Interviewer: The target is a DUF1871 domain-containing protein from Bacteroidota, possibly just one domain of it: MKNIIKGINQILAEWDPLDLGGDISSDEYQSYVPQIMKHIKNEKSLTYCLEQIFINNLETGYDRNNDEHKKKLAAVVEKIIKLQT

The starting binder is an antibody Fv: VH: EVQLQESGPSLVKPSQTLSLTCSVTGDSVTDRVRSWIRKFPGNKLEYMGYINVFGLTKYHPSLKSRISITRDTSKNQYYLQLNSVTTEDTATYYCAREHLQYWGQGTSVTVSS VL: DIVLTQSPATLSVTPGDSVSLSCRASQSVGSRLHWYQQKSHESPRLLIKYASQSLSGIPSRFSGSGSGTDFTLSINSVETEDFGMYFCQQSYSSISTFGGGTKLEIK

Here is the predicted structure of the unmutated complex.
Amino acid sequence: MKNIIKGINQILAEWDPLDLGGDISSDEYQSYVPQIMKHIKNEKSLTYCLEQIFINNLETGYDRNNDEHKKKLAAVVEKIIKLQT
Amino acid sequence: EVQLQESGPSLVKPSQTLSLTCSVTGDSVTDRVRSWIRKFPGNKLEYMGYINVFGLTKYHPSLKSRISITRDTSKNQYYLQLNSVTTEDTATYYCAREHLQYWGQGTSVTVSS
Amino acid sequence: DIVLTQSPATLSVTPGDSVSLSCRASQSVGSRLHWYQQKSHESPRLLIKYASQSLSGIPSRFSGSGSGTDFTLSINSVETEDFGMYFCQQSYSSISTFGGGTKLEIK
Repeated sequence: MKNIIKGINQILAEWDPLDLGGDISSDEYQSYVPQIMKHIKNEKSLTYCLEQIFINNLETGYDRNNDEHKKKLAAVVEKIIKLQT
Repeated sequence: EVQLQESGPSLVKPSQTLSLTCSVTGDSVTDRVRSWIRKFPGNKLEYMGYINVFGLTKYHPSLKSRISITRDTSKNQYYLQLNSVTTEDTATYYCAREHLQYWGQGTSVTVSS
Repeated sequence: DIVLTQSPATLSVTPGDSVSLSCRASQSVGSRLHWYQQKSHESPRLLIKYASQSLSGIPSRFSGSGSGTDFTLSINSVETEDFGMYFCQQSYSSISTFGGGTKLEIK
């Protein structure tokens, strides 16, 4: 469980859609990890959860109707799902 | 290796639009935040604005009415457009990436009649 | 706008001296304060990120300290290649700002 939590935080900090950089990005994304953990067993609900975070909470400019944005998010979702195996 | 290179005119007349191009090699222009910075005579630096991974732009409040930052992913380039220039826009213009660790070499622009 | 005030404006030193450059922010920026060197006809070079974090390829004589509103760049035993302009930059706000710079020159 703690290894999956650390893995999610690392994935978000590496992706870093706010471009915060370094250790700062890890701190900013860590607060969302508990919410993400609730959805890690269902790819569709995890995708929706991350979309809501990036649209509403972080206001990144992510557009769920943009195919290139969806590809970037799908890569992040895949990495998170793989933490369970 | 990530590299950035500015290009555009070195002389622009007052009231015209300044248009600059940043050509990116070594990564994709959409992978990180892309910025424009300028250095005035007298060594004053100004962060002009950025375009983020998703295309969201943010601009310096003093420039907001006349600045535009755009990009073209197929050419791996991003652009600065500054409308209605005056002699006070004379500066060296830099493009830069992510925490300003990668800078272009800069291009000198003079606004003069 | 977050205003960064650098002091002194000019610092004249002999190679081998140790110096400190000050940057003060008009409001707290936490640790999101970065230091750059710019020599004549060159692009700025990042020296210190996040107040005190070193970077690969930057001489160890450069170090940073501070948090909140008061920040310091220290140069232990200035070398001849260190002369030039030094800028601080905050990344706390979405549109960052730079200090007015400190010119480090030979005495």

Where is the site?

Designer: It spans target E14 to I24 and E59 to Y62, mostly loop, plus helical H69 and K72. Numbering is sequential along each chain. All structures and binding changes here are computed from predicted interfaces, not measured.

Interviewer: The first trial makes heavy-chain N52Q and V53N in CDR-H2, and light-chain R32Y in CDR-L1. What are they likely to do to binding?

Designer: The starting design has no reliable placement, so its contacts are unknown. The mutations likely diminish binding. The variant can't be placed either, and the start remains the parent sequence, the best design so far.

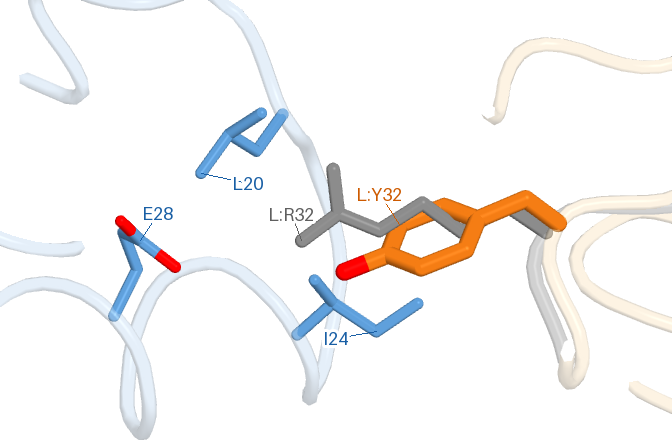
Light-chain R32Y, old side chain gray and new orange, with target L20, I24 and E28 in blue. The close-ups each come from a single predicted structure, whose polar contacts are dashed; some don't hold up in repeat predictions, and the text doesn't count them.

Interviewer: Where does a variant with heavy-chain T30V and V33D in CDR-H1, plus E98D in CDR-H3, stand relative to the parent sequence?

Designer: Behind it in predicted binding. Its position is also uncertain, so no contact explains the drop.

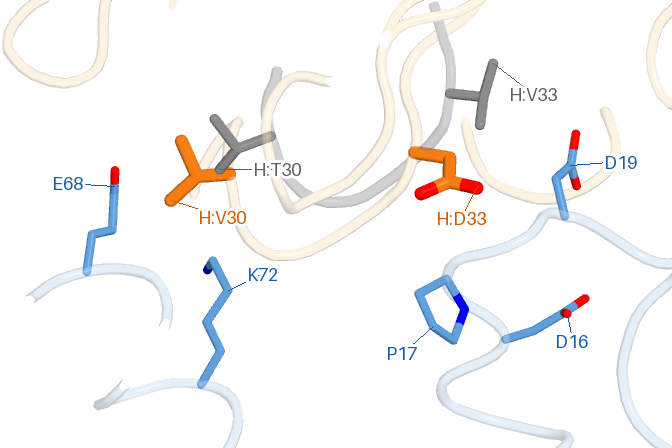
Heavy-chain V33D and T30V, with target D16, P17, D19, E68 and K72.

Interviewer: Heavy-chain F54V removes an aromatic ring from CDR-H2. Which way does binding move?

Designer: Downward, in the prediction. The ring may offer useful packing surface, though there is no dependable structure to confirm that.

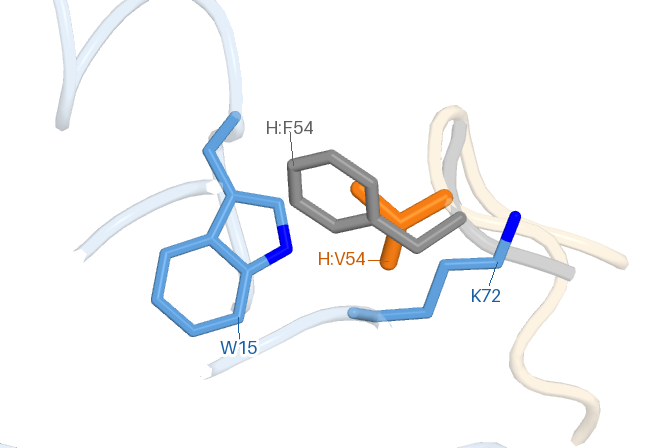
Heavy-chain F54V with target W15 and K72, the old binder laid onto the new pose.

Interviewer: Do heavy-chain R32L and F54T, with light-chain S31V, reduce affinity?

Designer: Yes, they are expected to. The ring is removed again, but CDR-H1 and CDR-L1 change too, so the cause stays open.

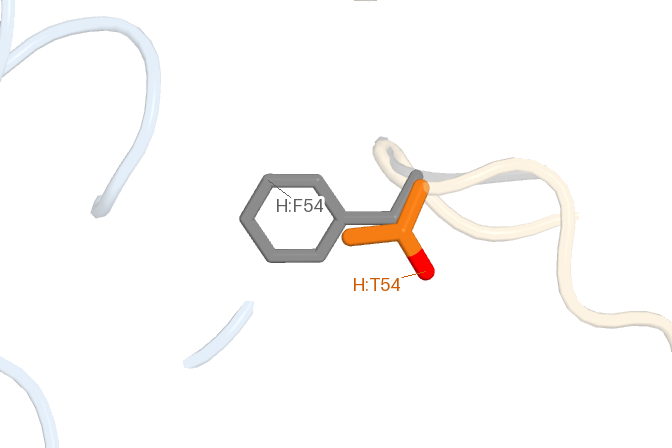
Heavy-chain F54T, with the old binder laid onto the new pose.

Interviewer: What's heavy-chain V53T likely to do to binding?

Designer: Likely diminish it. The docking remains unresolved, but threonine is about valine's size with a hydroxyl replacing a methyl, which suggests that polarity is unwelcome here.

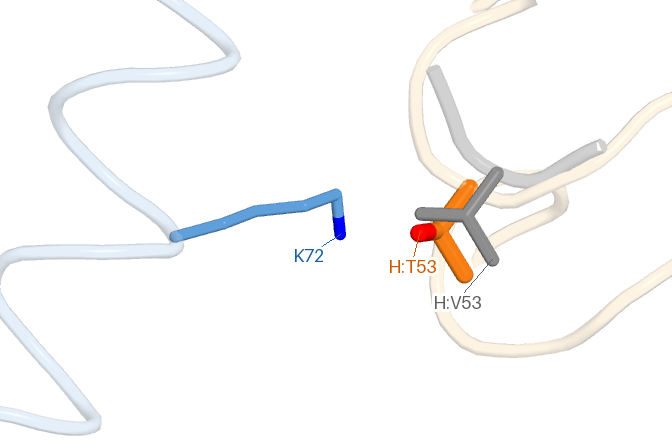
Heavy-chain V53T, with target K72.

Interviewer: How does a trial of heavy-chain R32H, F54E and L56A, with light-chain Y50N in CDR-L2, compare with the parent sequence?

Designer: It is predicted to fall behind, again without a clear binding mode. Shedding so much aromatic and nonpolar surface might be responsible.

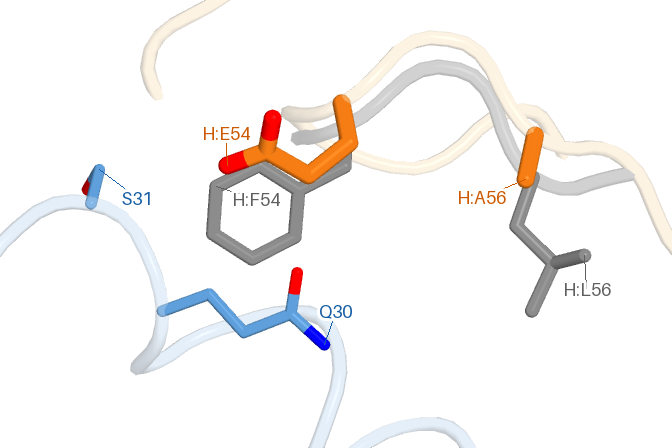
Heavy-chain F54E and L56A with target Q30 and S31, the old binder laid onto the new pose.

Interviewer: Heavy-chain D31R reverses a charge in CDR-H1. What is the direction of any change?

Designer: Downward: computed binding deteriorates. No trustworthy contacts show why, and the parent sequence is still the starting one.

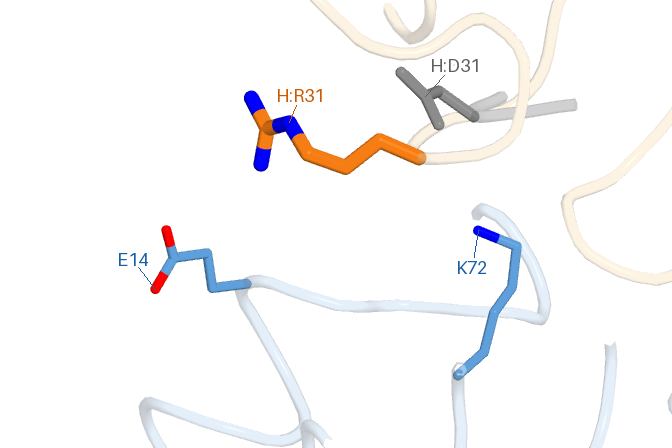
Heavy-chain D31R, with target E14 and K72.

Interviewer: Does heavy-chain V53I reduce affinity?

Designer: No, it raises predicted affinity, and this becomes the parent sequence. The antibody now takes a defined position, with the isoleucine against target W15 and P17. Its extra carbon probably reaches those nonpolar rings better than valine does, which also fits the setback with polar threonine.

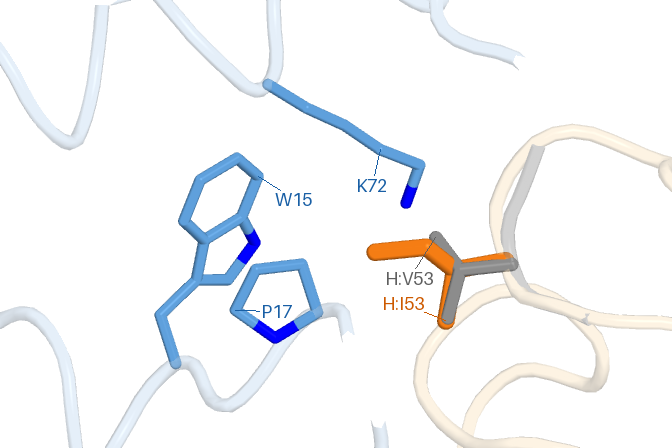
Heavy-chain V53I, with target W15, P17 and K72.

Interviewer: What are heavy-chain T30Y, R32I and L56H, with light-chain S31F, likely to do?

Designer: Beforehand, heavy-chain T30 hydrogen-bonds to target K72, heavy-chain R32 to the backbone of target E14 and W15, and heavy-chain L56 grazes target E59 to G61. Light-chain S31 has no consistent partner. The mutations likely diminish binding greatly, and the defined placement disappears. Losing the CDR-H1 side-chain hydrogen bonds is a plausible cause, though nothing is isolated.

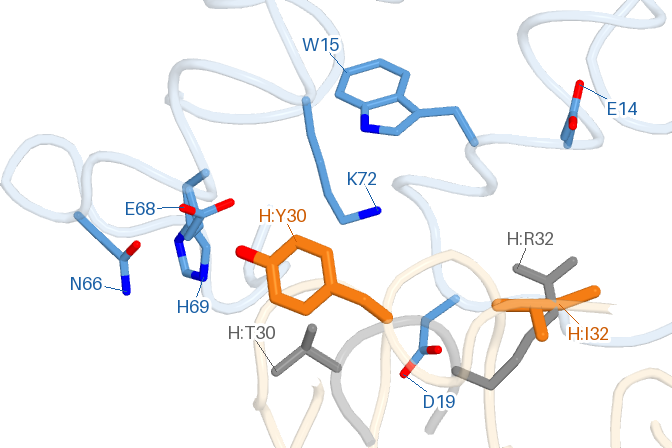
Heavy-chain T30Y and R32I, with target residues including E14, W15, H69 and K72.

Interviewer: Take heavy-chain H99T and Q101L in CDR-H3, with light-chain Q53K in CDR-L2 and S94L in CDR-L3. Where does that variant stand?

Designer: Heavy-chain H99 rests against target D19, L20 and G21, and light-chain Q53 hydrogen-bonds to target D23. The other two make no lasting contact. The variant comes out ahead in predicted binding, and all four mutations enter the parent sequence.

Light-chain K53 forms a salt bridge with target D23 and a hydrogen bond to target S25. Heavy-chain T99 gives up the histidine's contacts, and neither new leucine steadily meets the target. Elsewhere, heavy-chain L56 settles against target T60, and light-chain R32 gains a salt bridge with target E28. Matching positive charges to this acidic surface may help, but no single mutation can take the credit.

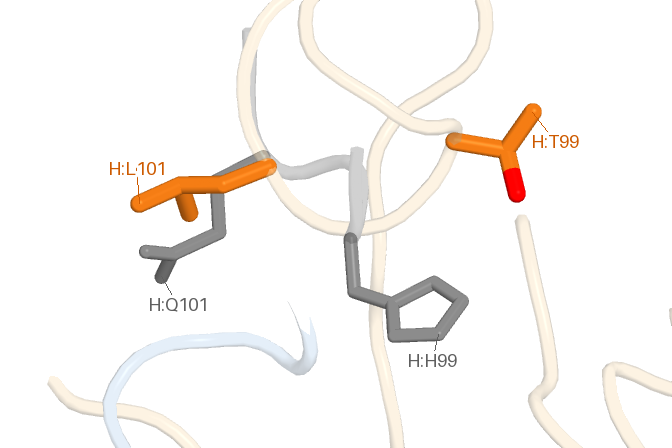
Heavy-chain H99T and Q101L, with the old binder laid onto the new pose.

Interviewer: Which way does binding go with heavy-chain T30S, V33R, L56F and E98S?

Designer: In the heavy chain, T30 bonds to target K72, L56 touches target T60, and V33 and E98 both lie against target D19. Modelled binding goes sharply downward, leaving no credible pose. Adding an arginine and removing an acid near an aspartate looks attractive on charge alone, but added bulk or lost packing may outweigh that.

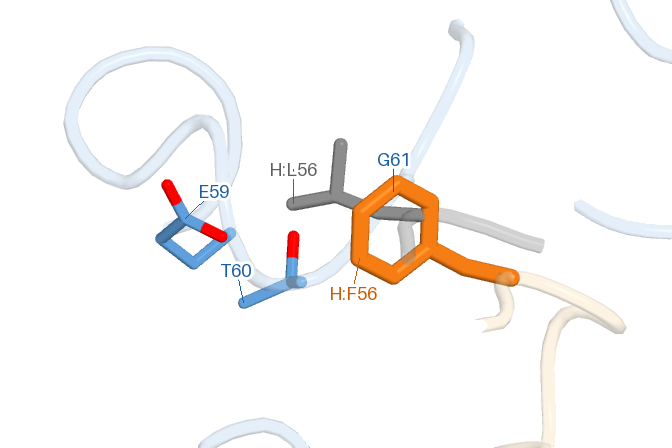
Heavy-chain L56F, with target E59, T60 and G61.

Interviewer: Heavy-chain R32 hydrogen-bonds to the backbone of target E14 and W15. Does R32V alone reduce affinity?

Designer: Yes, by a large predicted margin, and the placement becomes uncertain. Arginine can reach backbone carbonyls and donate hydrogen bonds, while valine's short, nonpolar side chain cannot. That probably explains the loss, and it may have contributed to the earlier drops when this arginine was replaced.

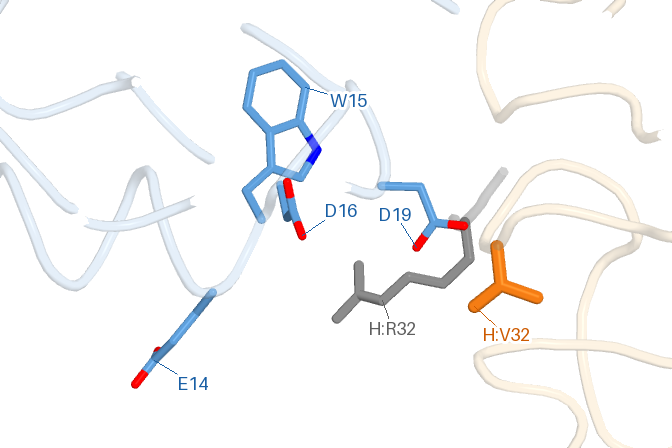
Heavy-chain R32V, with target E14, W15, D16 and D19.

Interviewer: What are heavy-chain I53W, L56Y and L100D, plus light-chain R32Y, likely to do?

Designer: Heavy-chain I53 sits against target W15 and P17, and heavy-chain L56 against target T60. Heavy-chain L100 has no regular contact, while light-chain R32 pairs with target E28. The set likely diminishes binding severely, and no clear pose survives. The larger rings may crowd the interface, and tyrosine cannot keep the salt bridge.

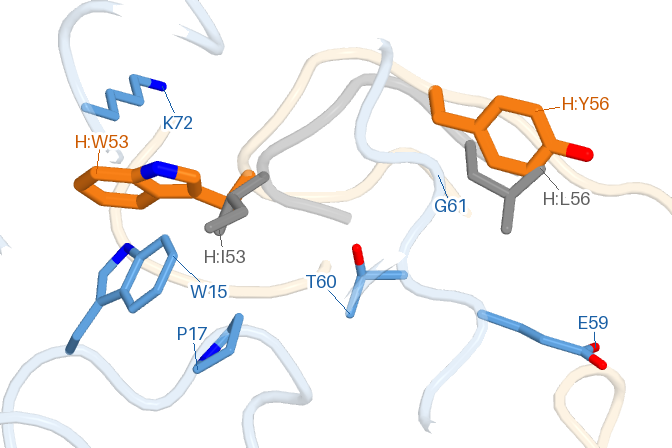
Heavy-chain I53W and L56Y, with target W15, P17, E59, T60, G61 and K72.

Interviewer: Where does heavy-chain L56Y stand by itself, replacing the leucine that touches target T60?

Designer: Far behind the parent sequence in predicted binding. The antibody still docks, but the tyrosine lies against target G61 instead. A long, rigid ring may fit this loop poorly. Every trial with a ring here loses ground, although only this one isolates the position.

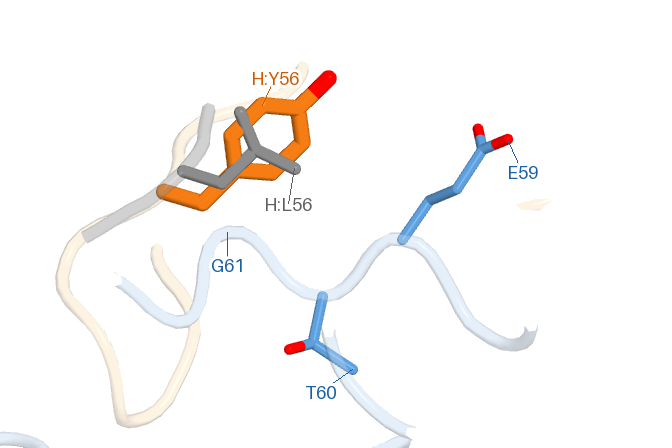
Heavy-chain L56Y, with target E59, T60 and G61.

Interviewer: Heavy-chain F54 nestles among target W15, T60, G61, Y62 and H69, and its backbone hydrogen-bonds to that histidine. In which direction does F54Y move binding?

Designer: Steeply downward, as computed, with no reliable docking left. Tyrosine adds only a hydroxyl, so I infer a snug pocket that lacks either room or a partner for it. Together with the valine result, that suggests a preference for a plain aromatic ring.

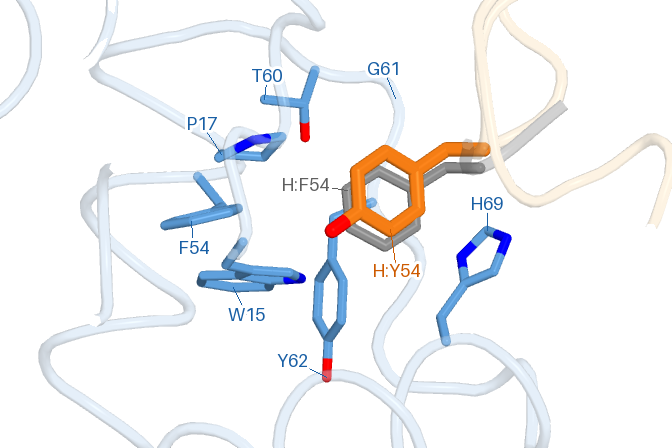
Heavy-chain F54Y, with target residues including W15, T60, G61, Y62 and H69.

Interviewer: Do heavy-chain V33Q and L101E, with light-chain K53Q and L94E, reduce affinity?

Designer: Heavy-chain V33 touches target D19, light-chain K53 engages target D23 and S25, and neither leucine has a steady partner. Yes, predicted affinity falls. Heavy-chain Q33 still meets target D19, but light-chain Q53 only brushes target D23. Light-chain R32 also trades its salt bridge with target E28 for packing against target I24. Losing salt bridges while adding negative charge probably suits this acidic site poorly.

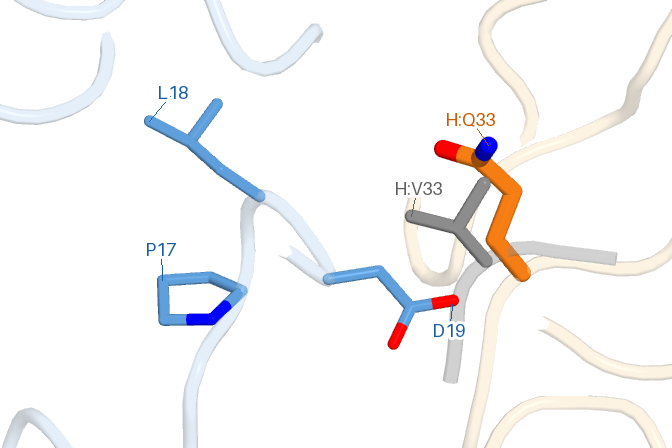
Heavy-chain V33Q, with target P17, L18 and D19.

Interviewer: Heavy-chain L101 has no persistent target contact. What's L101Q, restoring the original residue, likely to do?

Designer: Likely diminish binding a great deal, and the pose becomes doubtful. So this leucine matters in the parent sequence, though the contacts don't explain why. It might support the shape of CDR-H3.

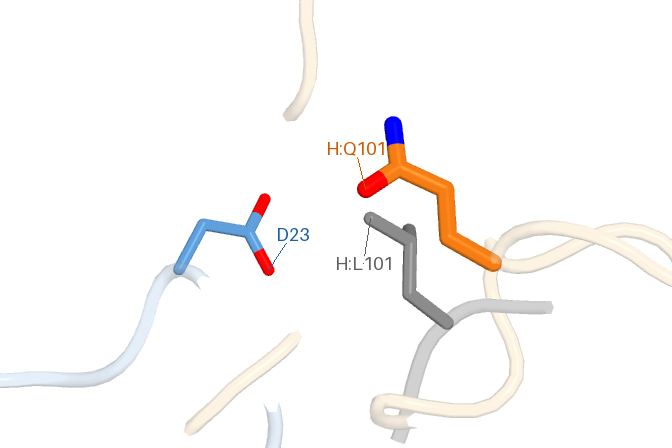
Heavy-chain L101Q, with target D23.

Interviewer: Where do heavy-chain T30D and V33W, with light-chain L94A, stand against the parent sequence?

Designer: Heavy-chain T30 hydrogen-bonds to target K72, heavy-chain V33 touches target D19, and light-chain L94 makes no stable contact. The variant is ahead in predicted binding, and all three mutations are kept.

Heavy-chain D30 retains the backbone hydrogen bond to target K72 and adds packing and a salt bridge. Heavy-chain D31 loses its own bridge to that lysine, so the charge pairing shifts to a neighbour, while heavy-chain F54 gains contact with it. Heavy-chain W33 covers target L18 and D19 and hydrogen-bonds to the backbone of target P17. An indole offers both a broad face and a donor, which may suit this loop. Light-chain A94 remains unengaged, and the individual contributions can't be separated.

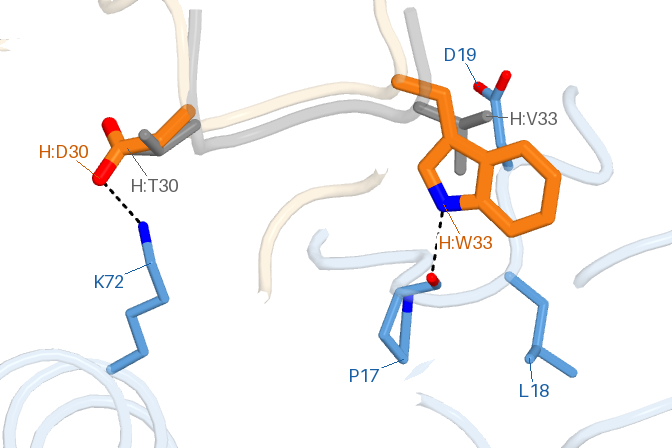
Heavy-chain V33W and T30D, with target P17, L18, D19 and K72.

Interviewer: Which design is best overall?

Designer: That one. Relative to the start, it carries heavy-chain T30D, V33W, V53I, H99T and Q101L, with light-chain Q53K and S94A. Its predicted binding is far better, with moderate confidence in the interface.

Its sequence is: VH: EVQLQESGPSLVKPSQTLSLTCSVTGDSVDDRWRSWIRKFPGNKLEYMGYINIFGLTKYHPSLKSRISITRDTSKNQYYLQLNSVTTEDTATYYCARETLLYWGQGTSVTVSS VL: DIVLTQSPATLSVTPGDSVSLSCRASQSVGSRLHWYQQKSHESPRLLIKYASKSLSGIPSRFSGSGSGTDFTLSINSVETEDFGMYFCQQSYSAISTFGGGTKLEIK

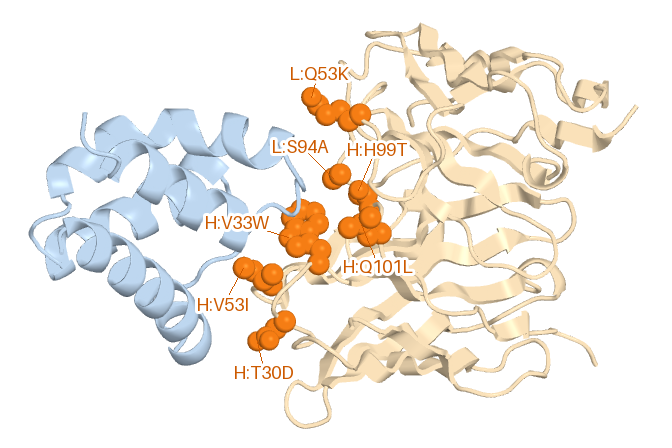
The whole final complex, target pale blue and binder pale orange, with side chains that differ from the start as orange spheres.

Interviewer: So what does this target want from a binder?

Designer: The predictions favor a closely fitted nonpolar centre on the heavy chain: isoleucine at 53 against target W15 and P17, phenylalanine at 54 in the adjoining pocket, and leucine at 56. They also favor heavy-chain R32 for reaching the target backbone, and heavy-chain L101 for reasons that seem indirect. Single mutations support each of these.

Evidence from combined mutations favors an acid at heavy-chain 30 facing target K72, tryptophan at heavy-chain 33 along target P17 to D19, and positive light-chain residues at 53 and 32, although their salt bridges are not among the final model's main contacts. In that model, heavy-chain N52 hydrogen-bonds to the backbone of target T60, and light-chain Y50 to that of target L20 while touching target I24. Heavy-chain E98 sits near target D16 and D19 despite their like charge, and is never changed alone.

The predictions argue against a polar residue at heavy-chain 53, shrinking or hydroxylating heavy-chain F54, putting a ring at heavy-chain 56, shortening heavy-chain R32, and assuming that a residue without target contacts is free to change.